The target is a putative pterin-4-alpha-carbinolamine dehydratase from Flavobacteriia.

Target sequence: MEKLTEVQIAEKLKALPHWTFADGYLVSTFQFNDFKECFSAMSRIAFECESHGHHPDWSNRYNRLLIKLITHDAKGVTQKDFDLAGSIEECMISKG

Starting antibody Fv, numbered sequentially along each chain: VH: EVQLQQSGPELVKPGASVKMSCKASGYKLKLMTIHWVKQKPGQGLEWIGFIIIFNGGSKYNEKFKGKATLTSDKSSSTAYMELSSLTSKDSAVYYCARFTNSTFALAYWGQGTTLTVSS VL: DVLMTQTPLSLPVSLGDQASISCRSSQSLEDDDGDLLLEWYLQKPGQSPKLLIYKASDRFSGVPDRFSGSGSGTDFTLKISRVEAEDLGVYYCFQDAEPPLTFGGGTKLEIK

Modelled complex:
């Protein structure tokens, strides 16, 4: 998968306003009511990750989830990261 | 980049209720969390609570339970706060704020809604 | 509730002075990862608060490097190395380590 340029990333981010490009990652922050809702969302996201064959560098503290996406083999952000970001958002909205 | 636009100032009588809004201008951000903050004239800031736009999930500062009710409209990416049984103690500027996309810091604030409760 | 105590309440300065503002929390703001969940805001007259510092020491994008934050545990300091006219206003510390989220009482930075 080919590493995207910053110009390409900026253009694709127009469709994903909840995400930003920072420190070489596609990054987003999410907050939930409590830990169990956050963990439930992470579990649903994990199934999407397995379906994509692509996984985030993420962290959780109680009701907060930070998700960072990068394609390590490409040493940068690729279309795989954008595809997963979209699926993560759909995963959250469809369960709302 | 995405700005929060709050509804205009309100002048109301004691005992009434008021509903104010906070909307992301230009783009719909269904997944954002909106925090609400009160500032009485010449005084500091008080956290009221937050609401998650797409599902209406909310948490309150215990001090504001029964006073404030947070709701949302996911189709318009708008958060609402209703204040009930108004007294002069509710006269304040009310702000909405949200996290950045990359950190859990309240970097984006609305312009504030001034509420005046007057007999 | 975590009590946030700011000192001084008012800080008169001349332009070009160094300024130092203290914030003390009633309990540690350190999370399990070692992050300090303390923020600094500036509110200018008639404006909403603006984020300056998060995680006690990280400057938000666009904040000049004359602003610096430091601290540990319960004691935090915001320093302005050379005060400029646009720095005048009320500074608030804020914790998001423990609900309810709480602000300090504010420090007014004003001209002597």
């Amino acid at each position: 998968m080919e590493k995207l340029t910053e110009v390409q990333i900026a253009e694709k981010l127009k469709a994903l306003p909840h995400w930003t490009f920072a420190d070489g990652y596609l990054v987003s922050t999410f907050q939930f009511n409590d830990f169990k809702e956050c963990f439930s969302a992470m579990s649903r996201i994990a199934f999407e990750c397995e379906s994509h064959g692509h996984h985030p560098d993420w962290s959780n503290r109680y009701n907060r989830l930070l998700i960072k996406l990068i394609t390590h083999d490409a040493k940068g952000v690729t279309q795989k990261d954008f595809d997963l970001a979209g699926s993560i958002e759909e995963c959250m909205i469809s369960k709302g | 980049e995405v700005q929060l636009q709050q509804s205009g100032p309100e002048l109301v009588k004691p005992g009434a209720s008021v509903k104010m809004s906070c909307k992301a201008s230009g783009y719909k951000l269904k997944l954002m969390t909106i925090h609400w903050v009160k500032q009485k004239p010449g005084q500091g800031l008080e956290w009221i609570g937050f609401i998650i736009i797409f599902n209406g999930g909310s948490k309150y500062n215990e001090k504001f339970k029964g006073k404030a009710t947070l709701t949302s409209d996911k189709s318009s990416s708008t958060a609402y706060m209703e204040l009930s049984s108004l007294t002069s103690k509710d006269s304040a500027v009310y702000y909405c704020a949200r996290f950045t996309n990359s950190t859990f810091a309240l970097a984006y604030w609305g312009q504030g809604t001034t509420l005046t409760v007057s007999s | 509730d975590v009590l946030m105590t700011q000192t001084p309440l008012s800080l008169p300065v001349s332009l070009g002075d160094q300024a130092s503002i203290s914030c003390r929390s009633s309990q540690s703001l350190e999370d399990d990862d070692g992050d300090l969940l303390l923020e600094w805001y500036l509110q200018k007259p008639g404006q909403s608060p603006k984020l300056l510092i998060y995680k006690a020491s990280d400057r938000f994008s666009g904040v000049p490097d004359r602003f610096s934050g430091s601290g540990s545990g319960t004691d935090f300091t915001l320093k302005i190395s050379r005060v400029e006219a646009e720095d005048l206003g009320v500074y608030y510390c804020f914790q998001d380590a423990e609900p309810p989220l709480t602000f300090g009482g504010g420090t007014k930075l004003e001209i002597k």

All structures and reported effects come from computational prediction, not measurement.

In step 1, VH Phe50→Met, Gly57→Ala and Phe104→Val seem to diminish predicted affinity sharply. In the starting design, VH Phe50 rests against target Gln31, Gly57 grazes target Asn33, and Phe104 lies against target Thr29, Arg64, Leu65 and Leu66. The variant cannot be placed reliably, perhaps because two broad aromatic surfaces are gone.

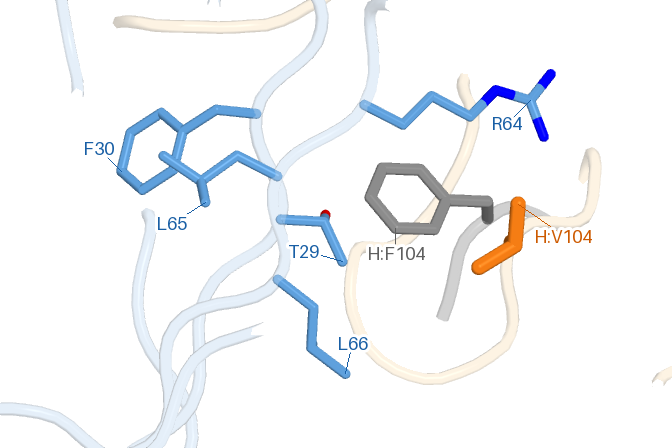
VH Phe104→Val, overlaid on the earlier pose near target Thr29 and Arg64–Leu66, with the old side chain gray, the new one orange and target residues blue. Throughout, dashed lines are the polar contacts of just the one model drawn; only those that persist from model to model count as bonds in the text.

Binding-wise, step 2's VH Thr33→Val, Phe99→Val variant is predicted to be greatly impaired. VH Val33 still meets target Gln31, but Val99 in CDR-H3 appears too short to replace the ring's contacts with target Gln31 and Arg64. VH Leu31 also loses target Glu89 and Ile93.

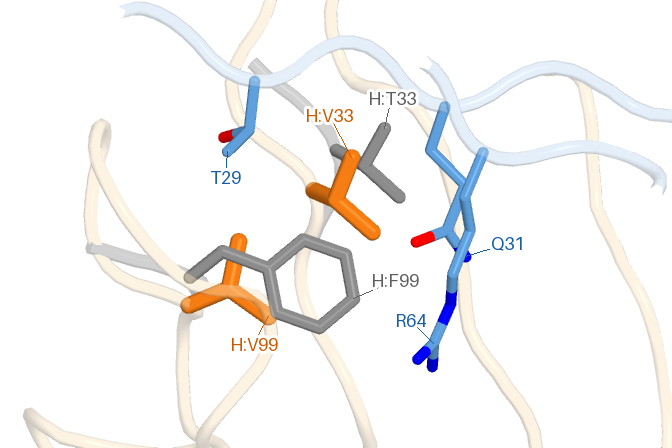
VH Phe99→Val and Thr33→Val with target Thr29, Gln31 and Arg64.

In step 3, with VH Asn101→Ile, Thr103→Tyr and Phe104→Ile, computed affinity decreases steeply. VH Asn101 normally hydrogen-bonds to the backbone of target Pro17 and Trp19, which an isoleucine side chain cannot do. The ring at VH 104 is also removed, and bulk is added at VH 103, which only brushed target Thr29. No dependable pose emerges.

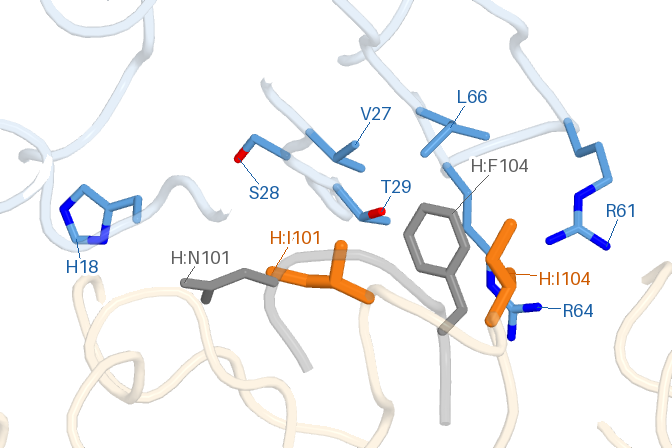
VH Asn101→Ile and Phe104→Ile with target His18, Val27–Thr29, Arg61, Arg64 and Leu66.

Step 4 combines VH Thr103→Glu and Phe104→Leu with VL Asp31→Glu, and modelled affinity probably sinks far below the working design. VL Asp31 forms a salt bridge with target Arg61; glutamate keeps the charge but extends its reach. Leucine at VH 104 is hydrophobic but lacks a flat face. Without a credible pose, the cause stays open.

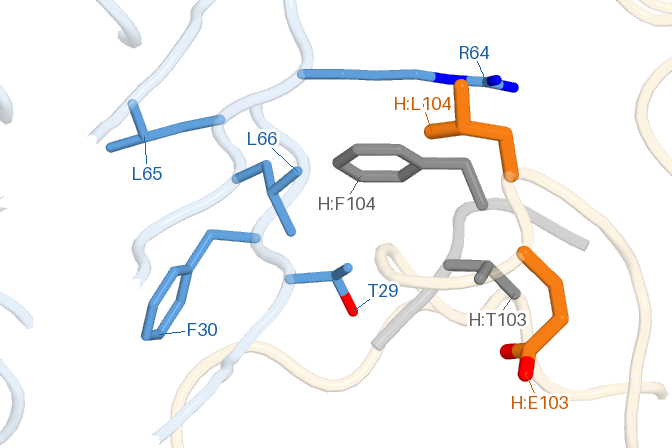
VH Phe104→Leu and Thr103→Glu, overlaid on the earlier pose near target Thr29, Phe30 and Arg64–Leu66.

In step 5, VH Ile52→Val and VL Leu101→Tyr seem to enhance predicted affinity. The smaller VH Val52 keeps its contact with target Phe32, while VL Tyr101 in CDR-L3 hydrogen-bonds to target Gln31, where leucine made no lasting contact. VH Thr33 gains a bond to that glutamine's backbone, and VH Phe54 trades target Ile93 and Gly96 for Phe32. Better polar pairing around target Gln31 may explain the gain, although neither mutation is tested alone. Both enter the working design.

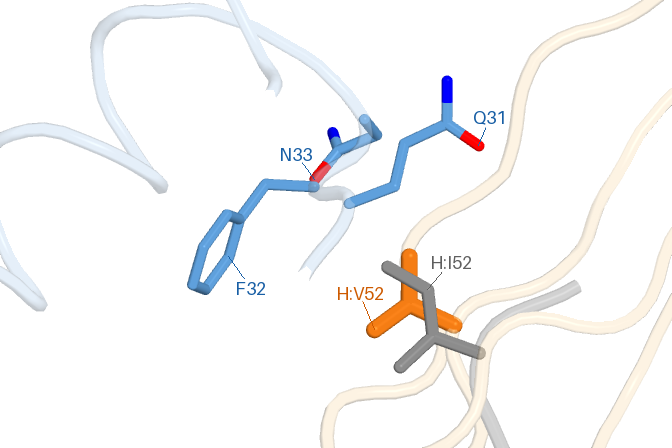
VH Ile52→Val with target Gln31, Phe32 and Asn33.

For binding, step 6's VH Leu31→Asn, Phe50→Trp, Ser102→Gly variant is modelled as severely impaired. VH Leu31 nestles among target His18, Phe30, Glu89, Met92 and Ile93, a largely nonpolar site. Asparagine retains only Phe30 of these, although it reaches target Phe32 and the Gln31 backbone. VH Trp50 keeps target Asn33 but loses Gln31 and Phe32, and VH Gly102 gives up serine's packing against target Val27.

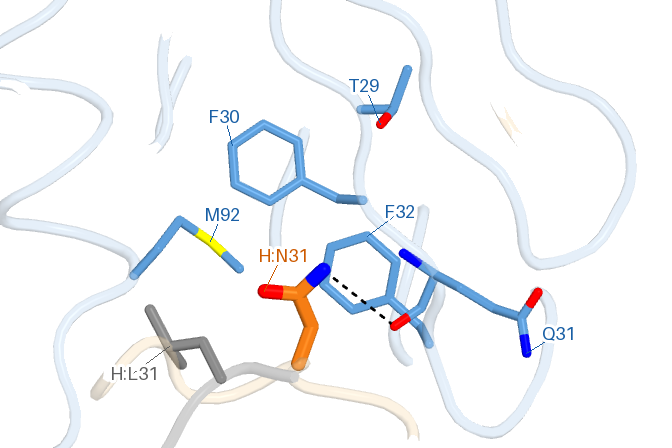
VH Leu31→Asn, with the old binder overlaid on the new pose, near target Thr29–Phe32 and Met92.

With VH Asn55→Tyr and Gly57→Ser in step 7, expected affinity decreases. Both CDR-H2 positions previously only skimmed the target. Now VH Tyr55 contacts target Phe32 and Glu37 and bonds to the Met92 backbone, while VH Ser57 bonds to target Glu37. These additions may displace better contacts, since VH Phe54 loses target Phe32 and Met92.

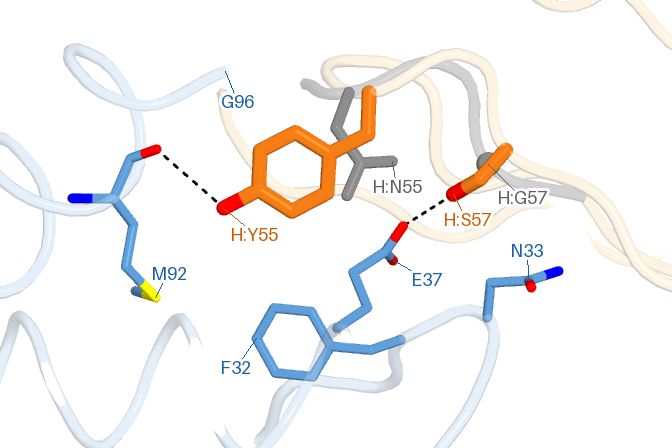
VH Asn55→Tyr and Gly57→Ser with target Phe32, Asn33, Glu37, Met92 and Gly96.

Step 8 introduces VH Phe50→Gln, Phe99→Ser and Asn101→Gly, and predicted affinity probably falls well beneath the working design. VH Gln50 hydrogen-bonds along target Gln31–Asn33, but VH Ser99 loses target Gln31. VH Gly101 pairs with the backbone of target Ser28 and Thr29 yet has no side chain for the Pro17–Thr20 segment. The new bonds apparently cannot offset these losses.

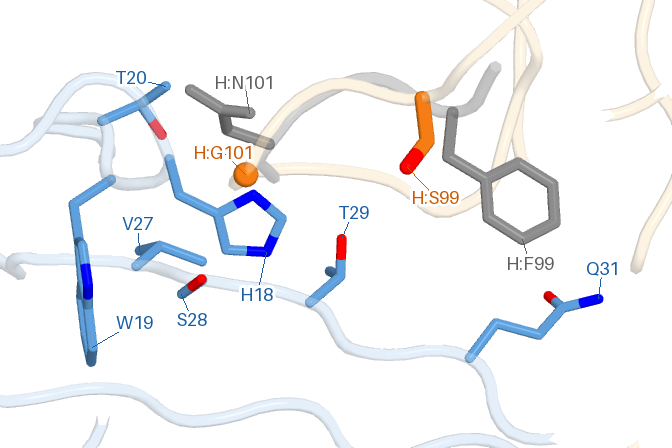
VH Asn101→Gly and Phe99→Ser with target His18–Thr20, Val27–Thr29 and Gln31.

In step 9, VH Asn55→Tyr and Ser102→Thr appear to reduce computed affinity greatly. VH Tyr55 again bonds to the target Met92 backbone, and VH Thr102 adds target Thr20 to the existing Val27 contact. However, VH His35 loses its bond to target Gln31 and VH Val52 leaves target Phe32. The added bulk may shift the fit, though the contacts do not readily explain so large a drop.

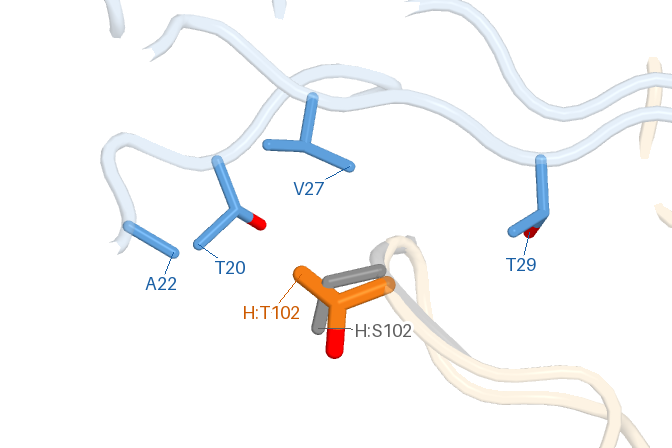
VH Ser102→Thr with target Thr20, Ala22, Val27 and Thr29.

In binding terms, step 10's variant, VH Phe99→Ile and Phe104→Tyr with VL Asp96→Gly, is predicted to be much weaker. VH Ile99 contacts target Thr29 and Phe30 instead of Gln31. VH Tyr104 bonds to the backbone of target Leu65 and Leu66, where phenylalanine packed. VL Gly96 replaces a salt bridge to target Arg64 with a backbone hydrogen bond, plausibly leaving that charge less well compensated.

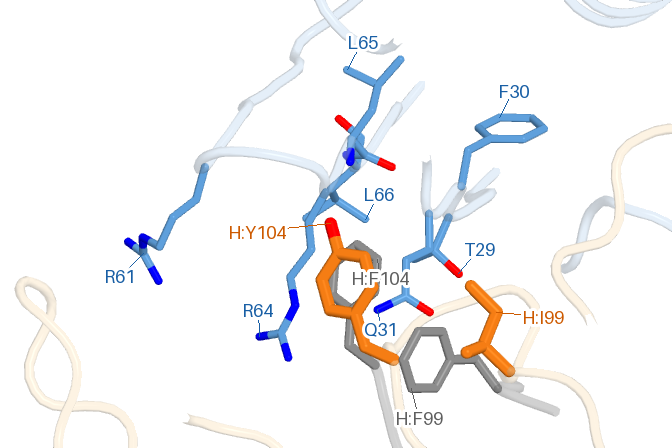
VH Phe104→Tyr and Phe99→Ile with target Thr29–Gln31, Arg61 and Arg64–Leu66.

With VH Tyr27→Phe, Val52→Thr and Lys59→Phe in step 11, modelled affinity is roughly maintained. VH Phe27 still rests on target Pro17, suggesting that the hydroxyl is dispensable. VH Thr52 exchanges packing on target Phe32 for a bond to the Gln31 backbone, and VH 59 remains peripheral. The salt bridge from VL Asp31 to target Arg61 is lost. The mutations are not carried forward.

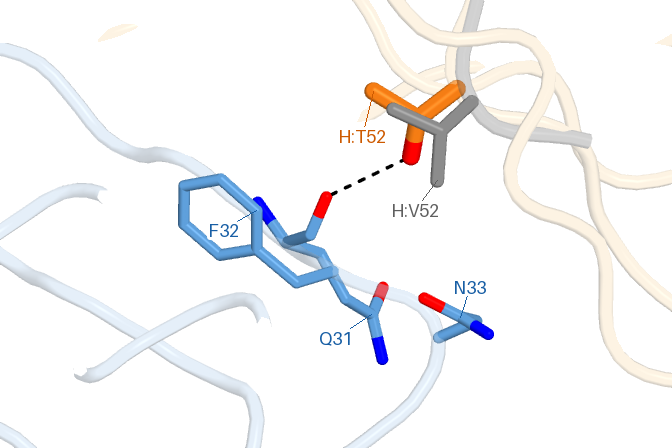
VH Val52→Thr with target Gln31, Phe32 and Asn33.

Step 12 makes VH Val52→Phe, Asn101→Arg and Phe104→Ser, and expected affinity probably drops far below the working design. No reliable pose is found. Phenylalanine may crowd target Phe32, arginine may be too long for asparagine's niche at target Pro17–Thr20, and serine offers little surface to target Leu65 and Leu66.

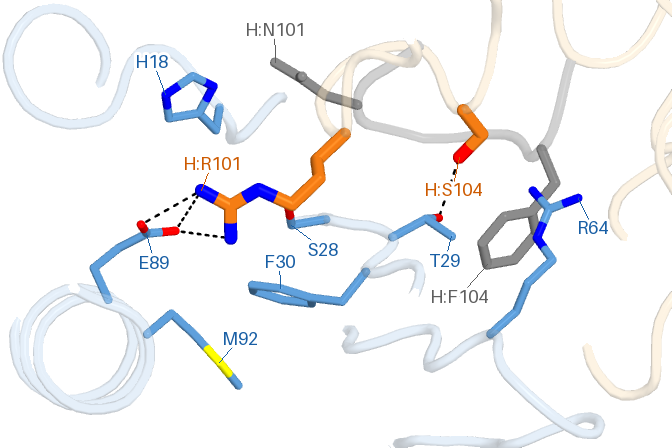
VH Asn101→Arg and Phe104→Ser with target His18, Ser28–Phe30, Arg64, Glu89 and Met92.

In step 13, VH Thr33→Leu and Asn101→Leu seem to weaken predicted affinity drastically. Both original residues hydrogen-bond to target backbone, VH Thr33 at Gln31 and VH Asn101 at Pro17 and Trp19. Leucine side chains can make none of these bonds, which may be why the model finds no convincing placement.

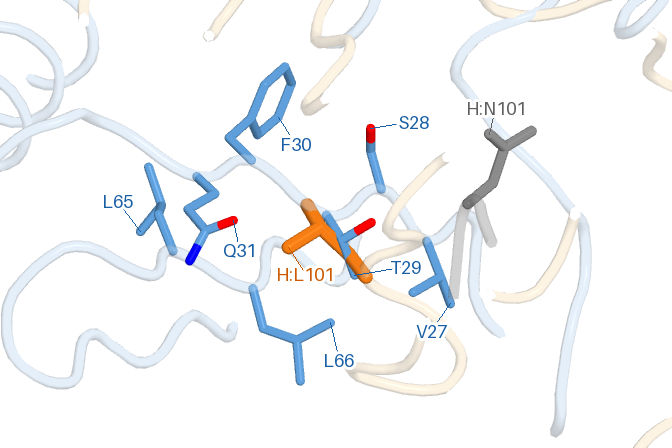
VH Asn101→Leu, overlaid on the earlier pose near target Val27–Gln31, Leu65 and Leu66.

Binding-wise, step 14's variant, VH Lys28→Leu and Phe50→Ser with VL Asp96→Tyr, is computed to be heavily impaired. Its pose is uncertain. VH Lys28 only grazed target His18, so likelier causes are the loss of the ring spanning target Gln31–Asn33 and of the charge paired with target Arg64.

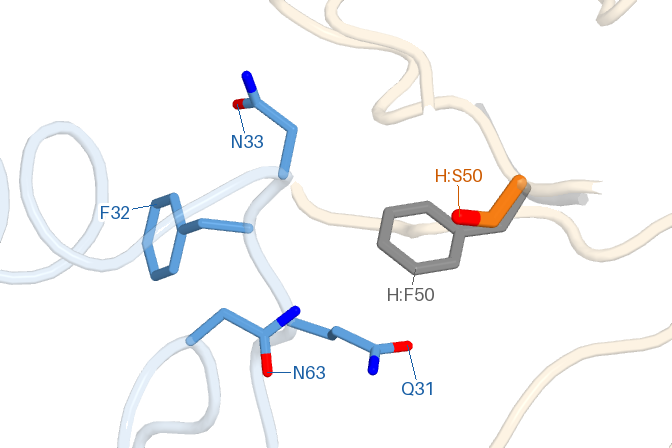
VH Phe50→Ser, overlaid on the earlier pose near target Gln31–Asn33 and Asn63.

With VH Lys28→Ser, Thr100→Ser and Thr103→Asp in step 15, predicted affinity increases. VH Ser28 gives up a marginal contact with target His18, Ser100 keeps its backbone bond to target Thr29, and Asp103 brushes that residue as threonine did. These nearly unchanged contacts do not explain the gain. All three mutations join the working design.

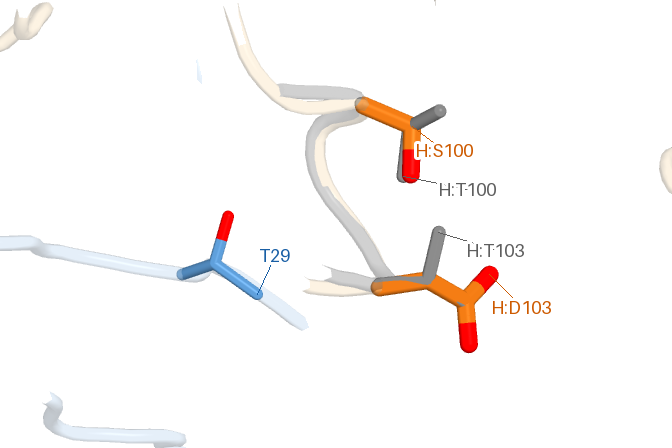
VH Thr100→Ser and Thr103→Asp with target Thr29.

Step 16 introduces VH Thr33→Leu and Phe99→Leu, and modelled affinity probably sinks far beneath the working design. Both leucines touch target Gln31, but the bond from VH 33 to its backbone disappears, as does the contact between VH 99 and target Arg64. VH His35 also loses its bond to target Gln31, suggesting that nonpolar contact alone serves this residue poorly.

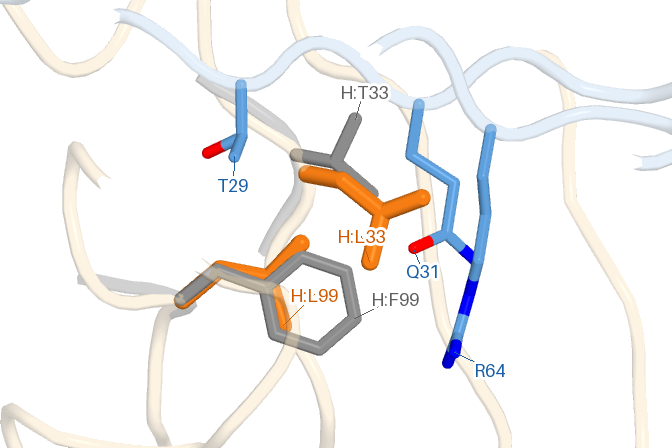
VH Phe99→Leu and Thr33→Leu with target Thr29, Gln31 and Arg64.

The best design is that of step 15, carrying VH Lys28→Ser, Ile52→Val, Thr100→Ser and Thr103→Asp and VL Leu101→Tyr. It is predicted to bind far better than the start, with a confidently modelled interface.

Final design: VH: EVQLQQSGPELVKPGASVKMSCKASGYSLKLMTIHWVKQKPGQGLEWIGFIVIFNGGSKYNEKFKGKATLTSDKSSSTAYMELSSLTSKDSAVYYCARFSNSDFALAYWGQGTTLTVSS VL: DVLMTQTPLSLPVSLGDQASISCRSSQSLEDDDGDLLLEWYLQKPGQSPKLLIYKASDRFSGVPDRFSGSGSGTDFTLKISRVEAEDLGVYYCFQDAEPPYTFGGGTKLEIK

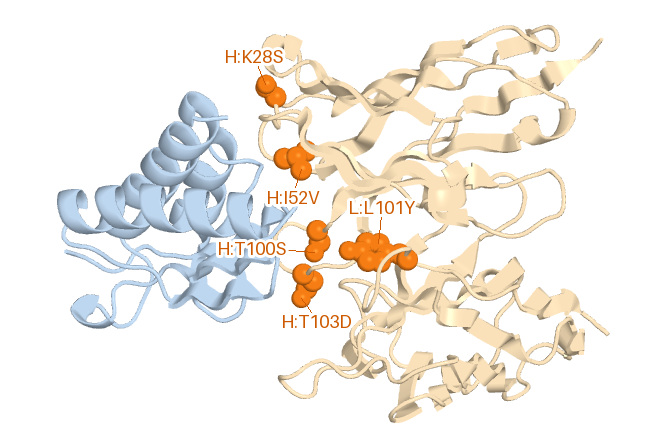
The final complex, with the target pale blue, the binder pale orange and side chains that differ from the start as orange spheres.

The predictions favor a binder that combines backbone hydrogen bonds with nonpolar packing, although every mutation was made alongside others and individual roles are inferred. In CDR-H3, VH 100 and 101 bond through their backbones to the target strand at Thr29, while the small amide of VH Asn101 engages the target backbone at Pro17 and Trp19. Target Gln31 suits polar partners: VH Thr33, VH His35 and VL Tyr101. Phenylalanine is preferred at VH 50, 99 and 104, covering target Gln31–Asn33 and Arg64–Leu66, while VH Leu31 and Phe54 supply nonpolar surface around target Phe30, Phe32 and Met92. VL Asp96 pairs with target Arg64, and VL Asp31 and Asp32 with Arg61, although the Asp31 bridge appears less essential.

VH 27, 28, 52 and 59 tolerate some change, and VH 103 accepts aspartate. The predictions disfavor variants that replace VH Asn101 or the three central phenylalanines, make VH 33 nonpolar or VH 31 polar, remove the charge at VL 96, or put tyrosine at VH 55, even when new contacts appear.